# Substitutions in a nanobody designed against a DUF3135 domain-containing protein

The starting design is a 121-residue nanobody, modelled against a largely helical site on a DUF3135 domain-containing protein from a Verrucomicrobiota bacterium. Nothing here is measured in the laboratory: structures and outcomes alike are computed predictions.

Target sequence: MAIETPKKKAAAQNGQFKVNPEINAKLDTFMKEEPGLVQFVKELPREQLERKFLLRKMQDRDQMRTYTEKVKAWLAKPEQADLVKRIKAFISSKMKPEHQEQQLLNRAKTFIHNEGIKLG

Starting design: EVQLVESGGGLVQPGGSLRLSCAASGRSFDDYAMGWFRQAPGKGRELVASILWSDWFKYYPDSVEGRFTISRDNAKRMVYLQMNSLRAEDTAVYYCAAAGPSGSRGEFDYWGQGTQVTVSS

Predicted complex (target, then binder):
Amino acid sequence: MAIETPKKKAAAQNGQFKVNPEINAKLDTFMKEEPGLVQFVKELPREQLERKFLLRKMQDRDQMRTYTEKVKAWLAKPEQADLVKRIKAFISSKMKPEHQEQQLLNRAKTFIHNEGIKLG
Amino acid sequence: EVQLVESGGGLVQPGGSLRLSCAASGRSFDDYAMGWFRQAPGKGRELVASILWSDWFKYYPDSVEGRFTISRDNAKRMVYLQMNSLRAEDTAVYYCAAAGPSGSRGEFDYWGQGTQVTVSS
Repeated sequence: MAIETPKKKAAAQNGQFKVNPEINAKLDTFMKEEPGLVQFVKELPREQLERKFLLRKMQDRDQMRTYTEKVKAWLAKPEQADLVKRIKAFISSKMKPEHQEQQLLNRAKTFIHNEGIKLG
Repeated sequence: EVQLVESGGGLVQPGGSLRLSCAASGRSFDDYAMGWFRQAPGKGRELVASILWSDWFKYYPDSVEGRFTISRDNAKRMVYLQMNSLRAEDTAVYYCAAAGPSGSRGEFDYWGQGTQVTVSS
């Protein structure tokens, strides 16, 4: 599992894992924000698997959110003005504004991927 | 053609806050990318924030990231720059600028007159 767990302590702690308190706080917040996912995982028979699964999902969401914010900032740089104009030409002006924003974002992500652009 | 008028500049102490406003008149404000630039004495003009047609897409250079916030109200044809935690090096004339649909190559074609911000104890 790629999700971080505390290093296993020597035999004195009987194999129990300690989790970083910062990670625990983030996980608690994530679970409040994703009640449907939490309910699904609770139907599984293994509590420790549930926690590792949720930690992995949280990390994946956080990585995607970070990438998305970088793309949004990148699109707002003046250097991308021609690209933004070209992408907007494919987006229906009759869509709701938030859907137009999502379309710009999605098409930009595809463009960045296809062109191998590094955002940092 | 778009005309831009800045307001809200002034004298403020270090650590203080100011909110700059930019009123836009003319056509198609909703389609314009907007920016705030500043020019300190003896220096060139630098971008401090830019925003596309909505609040979803904003950019800040590292020098102001976390302290400045650009926003827009398309119904009122206004762009704002909220400046917090101001420092002496933020002292400059601040300009609102617009890049219209014909503004290829990322150039801002329309500029306001500027508003002075002075951060001094």

Numbering is sequential along each chain, not by an antibody scheme. The binder's CDR2 supplies most of the interface. Leu52, Trp53 and Phe57 cover a nonpolar patch that includes target Leu75, Val84 and Leu104, while Ser54 and Trp56 hydrogen-bond to target Glu101. Framework Leu47 and CDR3 Phe108 rest against target Pro78, in a loop, and the backbone of binder Pro101 bonds to target Lys85.

Each design is compared with the parent sequence, meaning the best design up to that point. Substitutions are always in the binder.

## Ser50→Gly + Leu52→Phe

In CDR2, Ser50 hydrogen-bonds to the backbone of target Ala76, and Leu52 lies against target Leu75, Ala76 and Val84. Given these substitutions, predicted binding drops sharply. The design cannot be placed reliably on the target. Glycine lacks the bonding hydroxyl, and a phenyl ring may overfill the leucine's space.

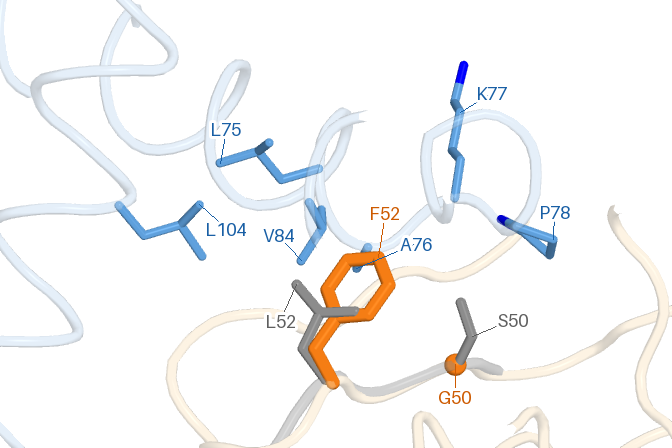
Ser50→Gly + Leu52→Phe overlaid on the parent pose near target Leu75, Ala76 and Val84, with old side chains gray, new ones orange and target residues blue. These views use one predicted model apiece and draw its polar contacts as dashes; the discussion ignores those that don't recur across predictions.

## Lys58→Leu + Gly106→Ile

Lys58 in CDR2 grazes target Lys72, Ala73 and Ala76, and Gly106 in CDR3 grazes target Pro78 and Ala81. The pair greatly weakens predicted binding, leaving no dependable arrangement. Such light contacts explain little, although a branched side chain may disturb a loop shape that needs glycine.

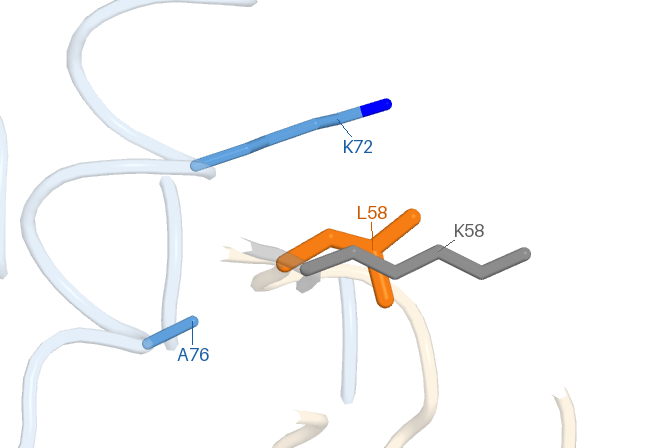
Lys58→Leu overlaid on the parent pose beside target Lys72 and Ala76.

## Asp31→His + Tyr59→His

Asp31 in CDR1 only brushes target Lys88, whereas Tyr59 in CDR2 leans on target Ala76 and Lys77. When the binder is modified this way, its computed affinity falls. His59 keeps the same neighbors, but His31 has no lasting contact. The smaller ring may cover less surface, or removing the acid may cost some attraction to this lysine-rich site.

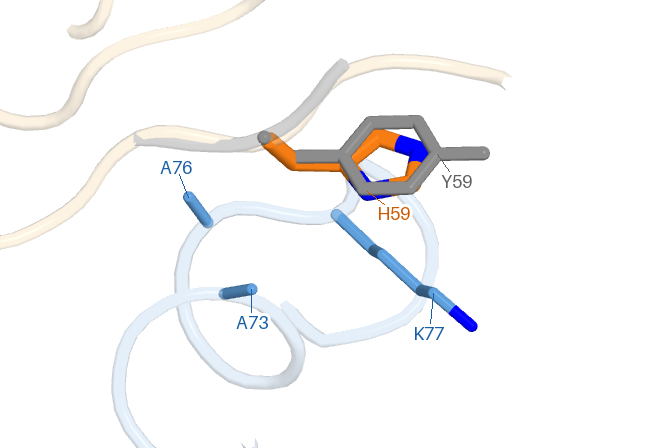
Tyr59→His beside target Ala73, Ala76 and Lys77.

## Gly106→Tyr + Phe108→Ala

Both CDR3 residues lie near target Pro78, Gly106 marginally and Phe108 in close contact. With these substitutions in place, predicted binding falls steeply, and no pose is trustworthy. Alanine gives up an aromatic ring, a good partner for proline, while tyrosine may crowd the glycine's position.

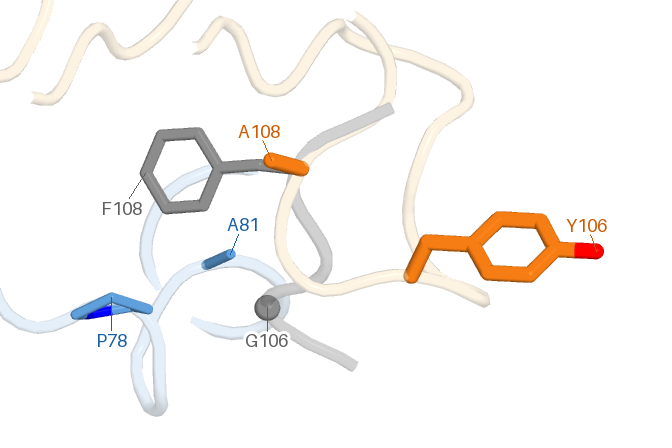
Gly106→Tyr + Phe108→Ala overlaid on the parent pose near target Pro78 and Ala81.

## Ala33→Leu + Gly103→Ser

Neither Ala33 in CDR1 nor Gly103 in CDR3 contacts the target consistently. The computed effect on binding is favorable, and this design becomes the parent sequence. Leu33 reaches target Pro78, and Ser103 skims target Asp82 and Lys85. Added nonpolar cover for the proline is a plausible cause, though the serine may contribute.

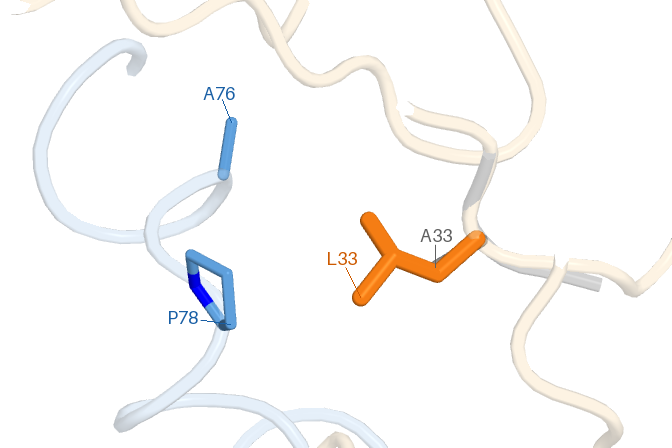
Ala33→Leu beside target Ala76 and Pro78.

## Leu33→Trp + Phe108→Met

Leu33 and Phe108 both rest against target Pro78. As a variant of the parent sequence, this design is predicted to be a weaker binder. Trp33 hydrogen-bonds to the backbone of target Ala76 and spreads over Lys77, Pro78 and Ala81, but Met108 loses hold of the target. The broader contact apparently cannot offset either the missing phenyl ring or the tryptophan's own bulk.

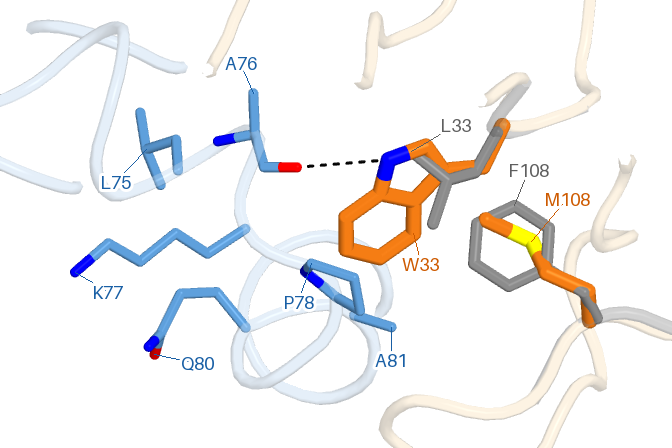
Leu33→Trp + Phe108→Met around target Ala76, Lys77, Pro78 and Ala81.

## Tyr59→Lys + Arg105→Pro

Tyr59 lies along target Ala76 and Lys77, and in this parent the backbone of CDR3 Arg105 hydrogen-bonds to target Asp82. Given this pair, modelled binding drops markedly, and the placement becomes uncertain. Lys59 would bring positive charge toward target Lys77, while proline constrains the loop and has no backbone NH to donate.

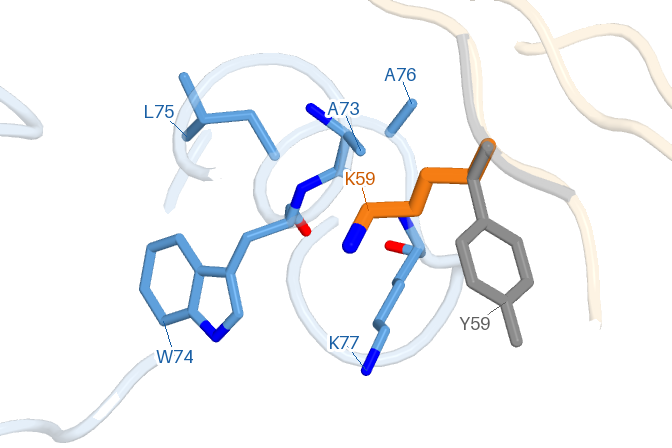
Tyr59→Lys overlaid on the parent pose near target Ala76 and Lys77.

## Leu33→Met + Arg105→Gly

Leu33 contacts target Pro78, and Arg105 bonds through its backbone to target Asp82. Together the substitutions improve predicted binding, and both are carried forward. Met33 and Gly105 preserve those interactions, so the contacts do not explain the gain. Flexible methionine may fit the proline more closely, or glycine may ease the turn while removing charge near the target's lysines.

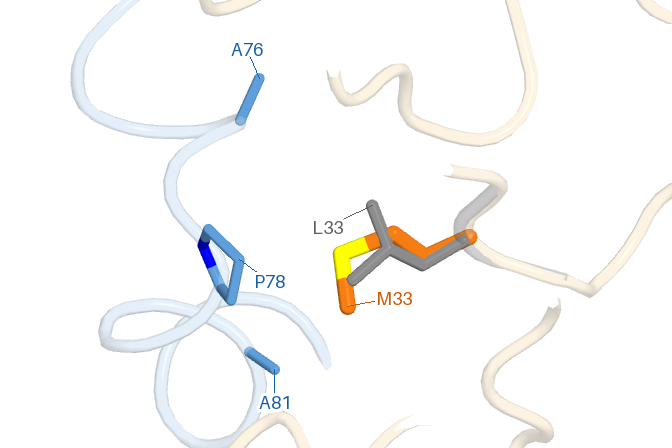
Leu33→Met beside target Ala76, Pro78 and Ala81.

## Met33→Leu + Leu52→Ile

Met33 sits against target Pro78, and Leu52 against target Leu75, Ala76 and Val84. Through these substitutions, the binder's expected affinity falls. Leu33 still meets the proline, Ile52 loses target Leu75, and binder Trp53 picks up target Ile91. The result is consistent with methionine suiting position 33 better, but the simultaneous change at 52 prevents a firm attribution.

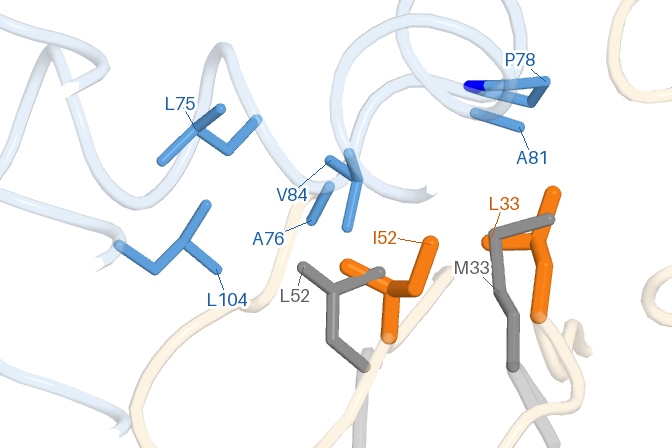
Met33→Leu + Leu52→Ile near target Leu75, Ala76, Pro78 and Val84.

## Ser50→Ile + Leu52→Asp

Ser50 bonds to the backbone of target Ala76, beside the nonpolar patch that Leu52 covers. With this pair in place, computed binding falls heavily, and no credible pose emerges. Both changes probably mismatch their surroundings: isoleucine cannot replace the hydroxyl, and aspartate is costly to bury against target Leu75 and Val84.

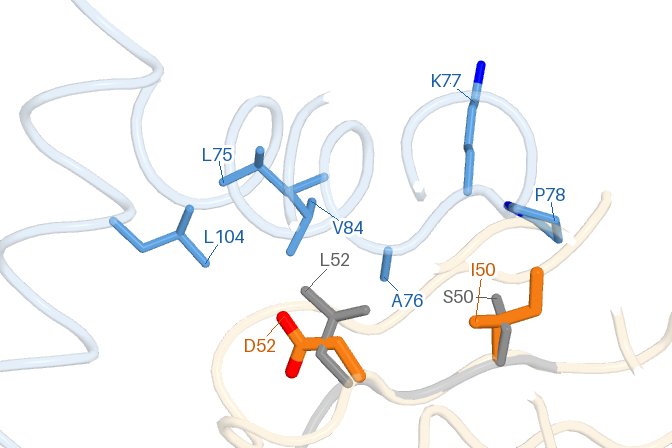
Ser50→Ile + Leu52→Asp overlaid on the parent pose near target Leu75, Ala76 and Val84.

## Ser54→Lys + Ser102→Thr

Ser54 sits against target Glu101 and hydrogen-bonds to it, while Ser102 in CDR3 grazes target Lys85. The predicted effect on binding is strongly unfavorable. Thr102 behaves like the serine, but Lys54 finds no stable partner despite the nearby acid. Binder Trp53 trades target Leu104 for Val84, and binder Trp56 loses target Lys72 and its bond to Glu101. This suggests that the short serine helps position the whole CDR2 tip.

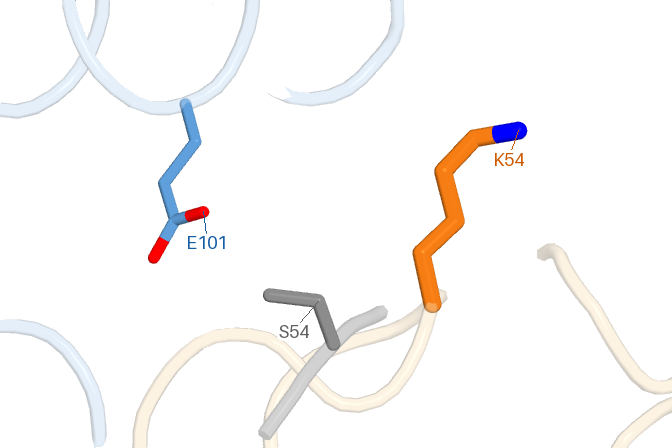
Ser54→Lys beside target Glu101.

## Lys58→Asn + Phe108→Trp

Lys58 lightly contacts target Lys72, Ala73 and Ala76, and Phe108 abuts target Pro78. This variant is predicted to be a far weaker binder than the parent sequence, with no well-defined pose. The larger indole may not fit beside the proline, or Lys58 may support CDR2 in a way its target contacts do not reveal.

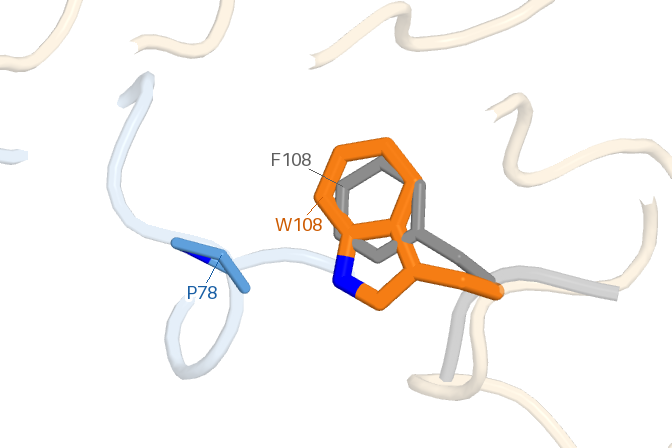
Phe108→Trp overlaid on the parent pose beside target Pro78.

## Leu52→Ile + Trp56→Lys

Leu52 covers target Leu75, Ala76 and Val84. Trp56 lies against target Lys72, Glu101 and Gln102 and hydrogen-bonds to the glutamate. Given these substitutions, predicted binding rises, and the design becomes the parent sequence.

Ile52 retains only target Ala76, and Lys56 only target Glu101, without a salt bridge. Elsewhere, binder Met33 gains target Ala81, Trp53 gains target Gln100, and the Gly100 backbone bonds to target Lys85. The binder may be settling differently, helped by positive charge near the glutamate. Because Ile52 also occurs in a design that fares worse, Lys56 is the likelier contributor, though it is never tested alone.

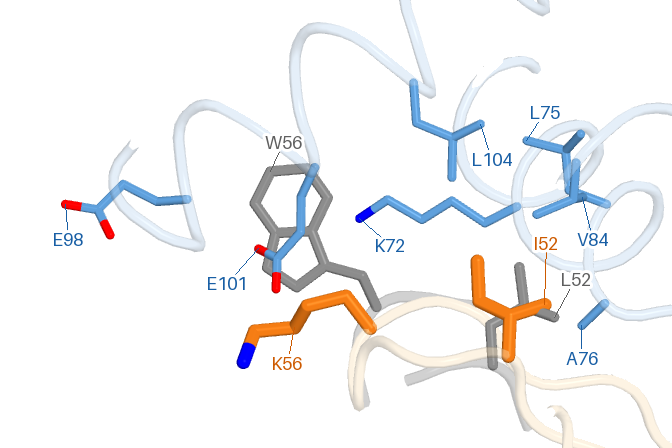
Leu52→Ile + Trp56→Lys near target Lys72, Leu75, Ala76, Val84 and Glu101.

## Ser50→Thr + Ser104→Lys

Ser50 bonds to the backbone of target Ala76, and Ser104 in CDR3 brushes target Asp82 and Lys85. The pair substantially weakens modelled binding. Thr50 keeps the bond and adds target Pro78, while Lys104 only skims target Asp82. Binder Ile52 gains target Leu75 and Val84, and Lys56 forms a salt bridge with target Glu101, although Ser54 fits less closely against that acid. These mostly added contacts do not account for the loss. Crowding by the threonine methyl, or repulsion between Lys104 and target Lys85, is possible.

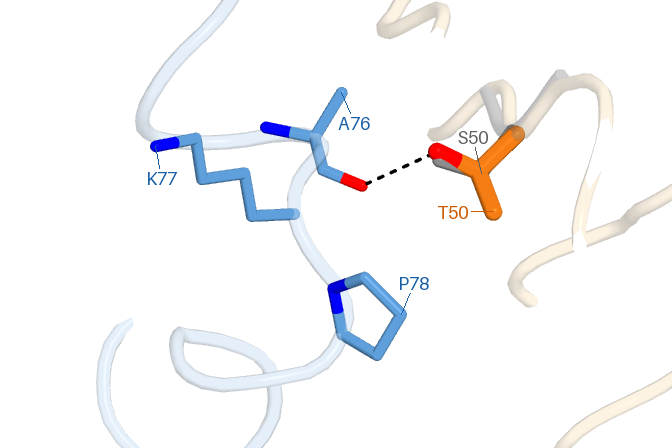
Ser50→Thr beside target Ala76, Lys77 and Pro78.

## Phe57→Leu + Gly100→Asn

Phe57 nestles among target Lys72, Leu75, Glu101, Leu104 and Leu105, and the backbone of CDR3 Gly100 bonds to target Lys85. So modified, the binder has a much lower predicted affinity. Leu57 no longer reaches target Glu101 or Leu105, and Asn100 makes no persistent contact. Leucine probably underfills the site, and the backbone bond may need glycine's conformational freedom.

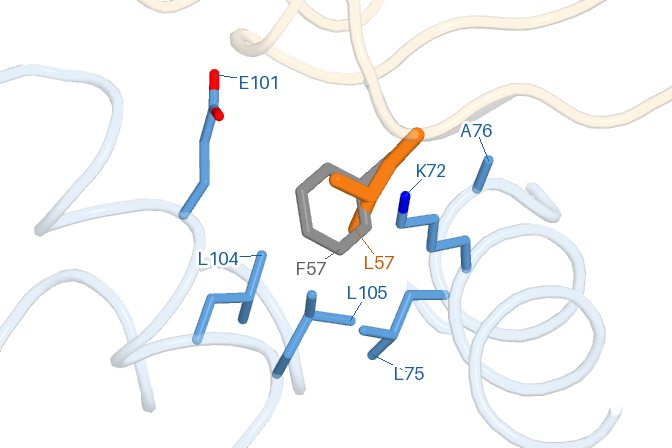
Phe57→Leu among target Lys72, Leu75, Glu101, Leu104 and Leu105.

## Ser54→Asn + Lys56→Arg

Both residues lie against target Glu101, with Ser54 also hydrogen-bonded to it. With these substitutions in place, computed binding falls. Asn54 merely grazes target Pro97 and Glu101, and binder Trp53 loses target Gln100. Arg56 forms a salt bridge with the glutamate but also approaches target Lys72. That like charge and the lost serine bond may together outweigh the bridge.

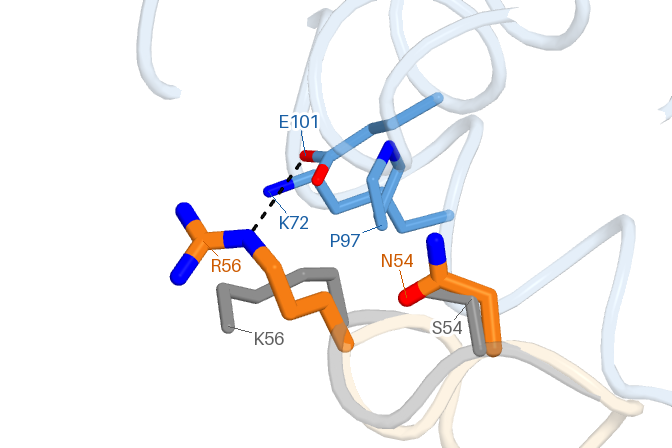
Ser54→Asn + Lys56→Arg near target Lys72, Pro97 and Glu101.

## The resulting design

The best design overall is the one produced by Leu52→Ile + Trp56→Lys. Relative to the start, it carries Ala33→Met + Leu52→Ile + Trp56→Lys + Gly103→Ser + Arg105→Gly. It is predicted to bind far better, although its modelled interface is only moderately confident.

Final sequence: EVQLVESGGGLVQPGGSLRLSCAASGRSFDDYMMGWFRQAPGKGRELVASIIWSDKFKYYPDSVEGRFTISRDNAKRMVYLQMNSLRAEDTAVYYCAAAGPSSSGGEFDYWGQGTQVTVSS

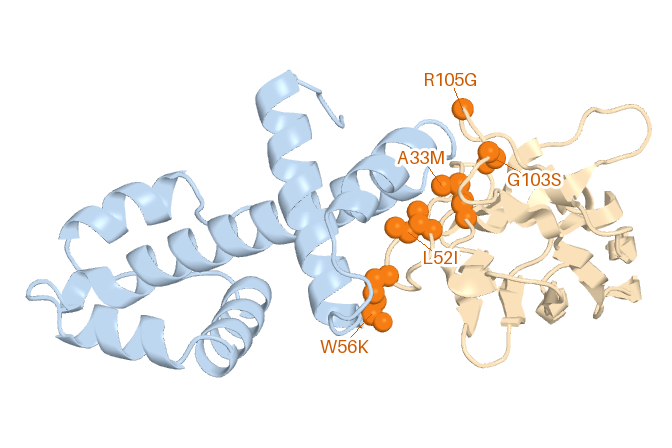
The whole final complex, with the target pale blue, the binder pale orange and side chains that differ from the start as orange spheres.

## What the target asks of a binder

Since all substitutions are paired, the preference at any single position is an inference. The predictions favor a CDR2 with aromatic Phe57 and Trp53 over the patch around target Leu104, aliphatic leucine or isoleucine at 52, and Tyr59 along target Ala76 and Lys77. Small serines at 50 and 54 supply hydrogen bonds to the target's Ala76 backbone and to Glu101, and lysine at 56 appears to suit that glutamate.

Around target Pro78, the predictions favor nonpolar cover from binder Leu47, Phe108 and Met33. CDR3 works mainly through its backbone, with Gly100, Pro101 and Ser103 bonding to target Lys85 and Gly105 to target Asp82, so small residues seem to suit this stretch.

The predictions disfavor designs that enlarge Ser50, Ser54, Gly100 or Gly106, place an acid or a ring at 52, put proline at 105, or replace Phe57, Lys58, Tyr59 or Phe108. New positive charge close to the target's lysines also appears risky, and extra contacts alone do not ensure better predicted binding.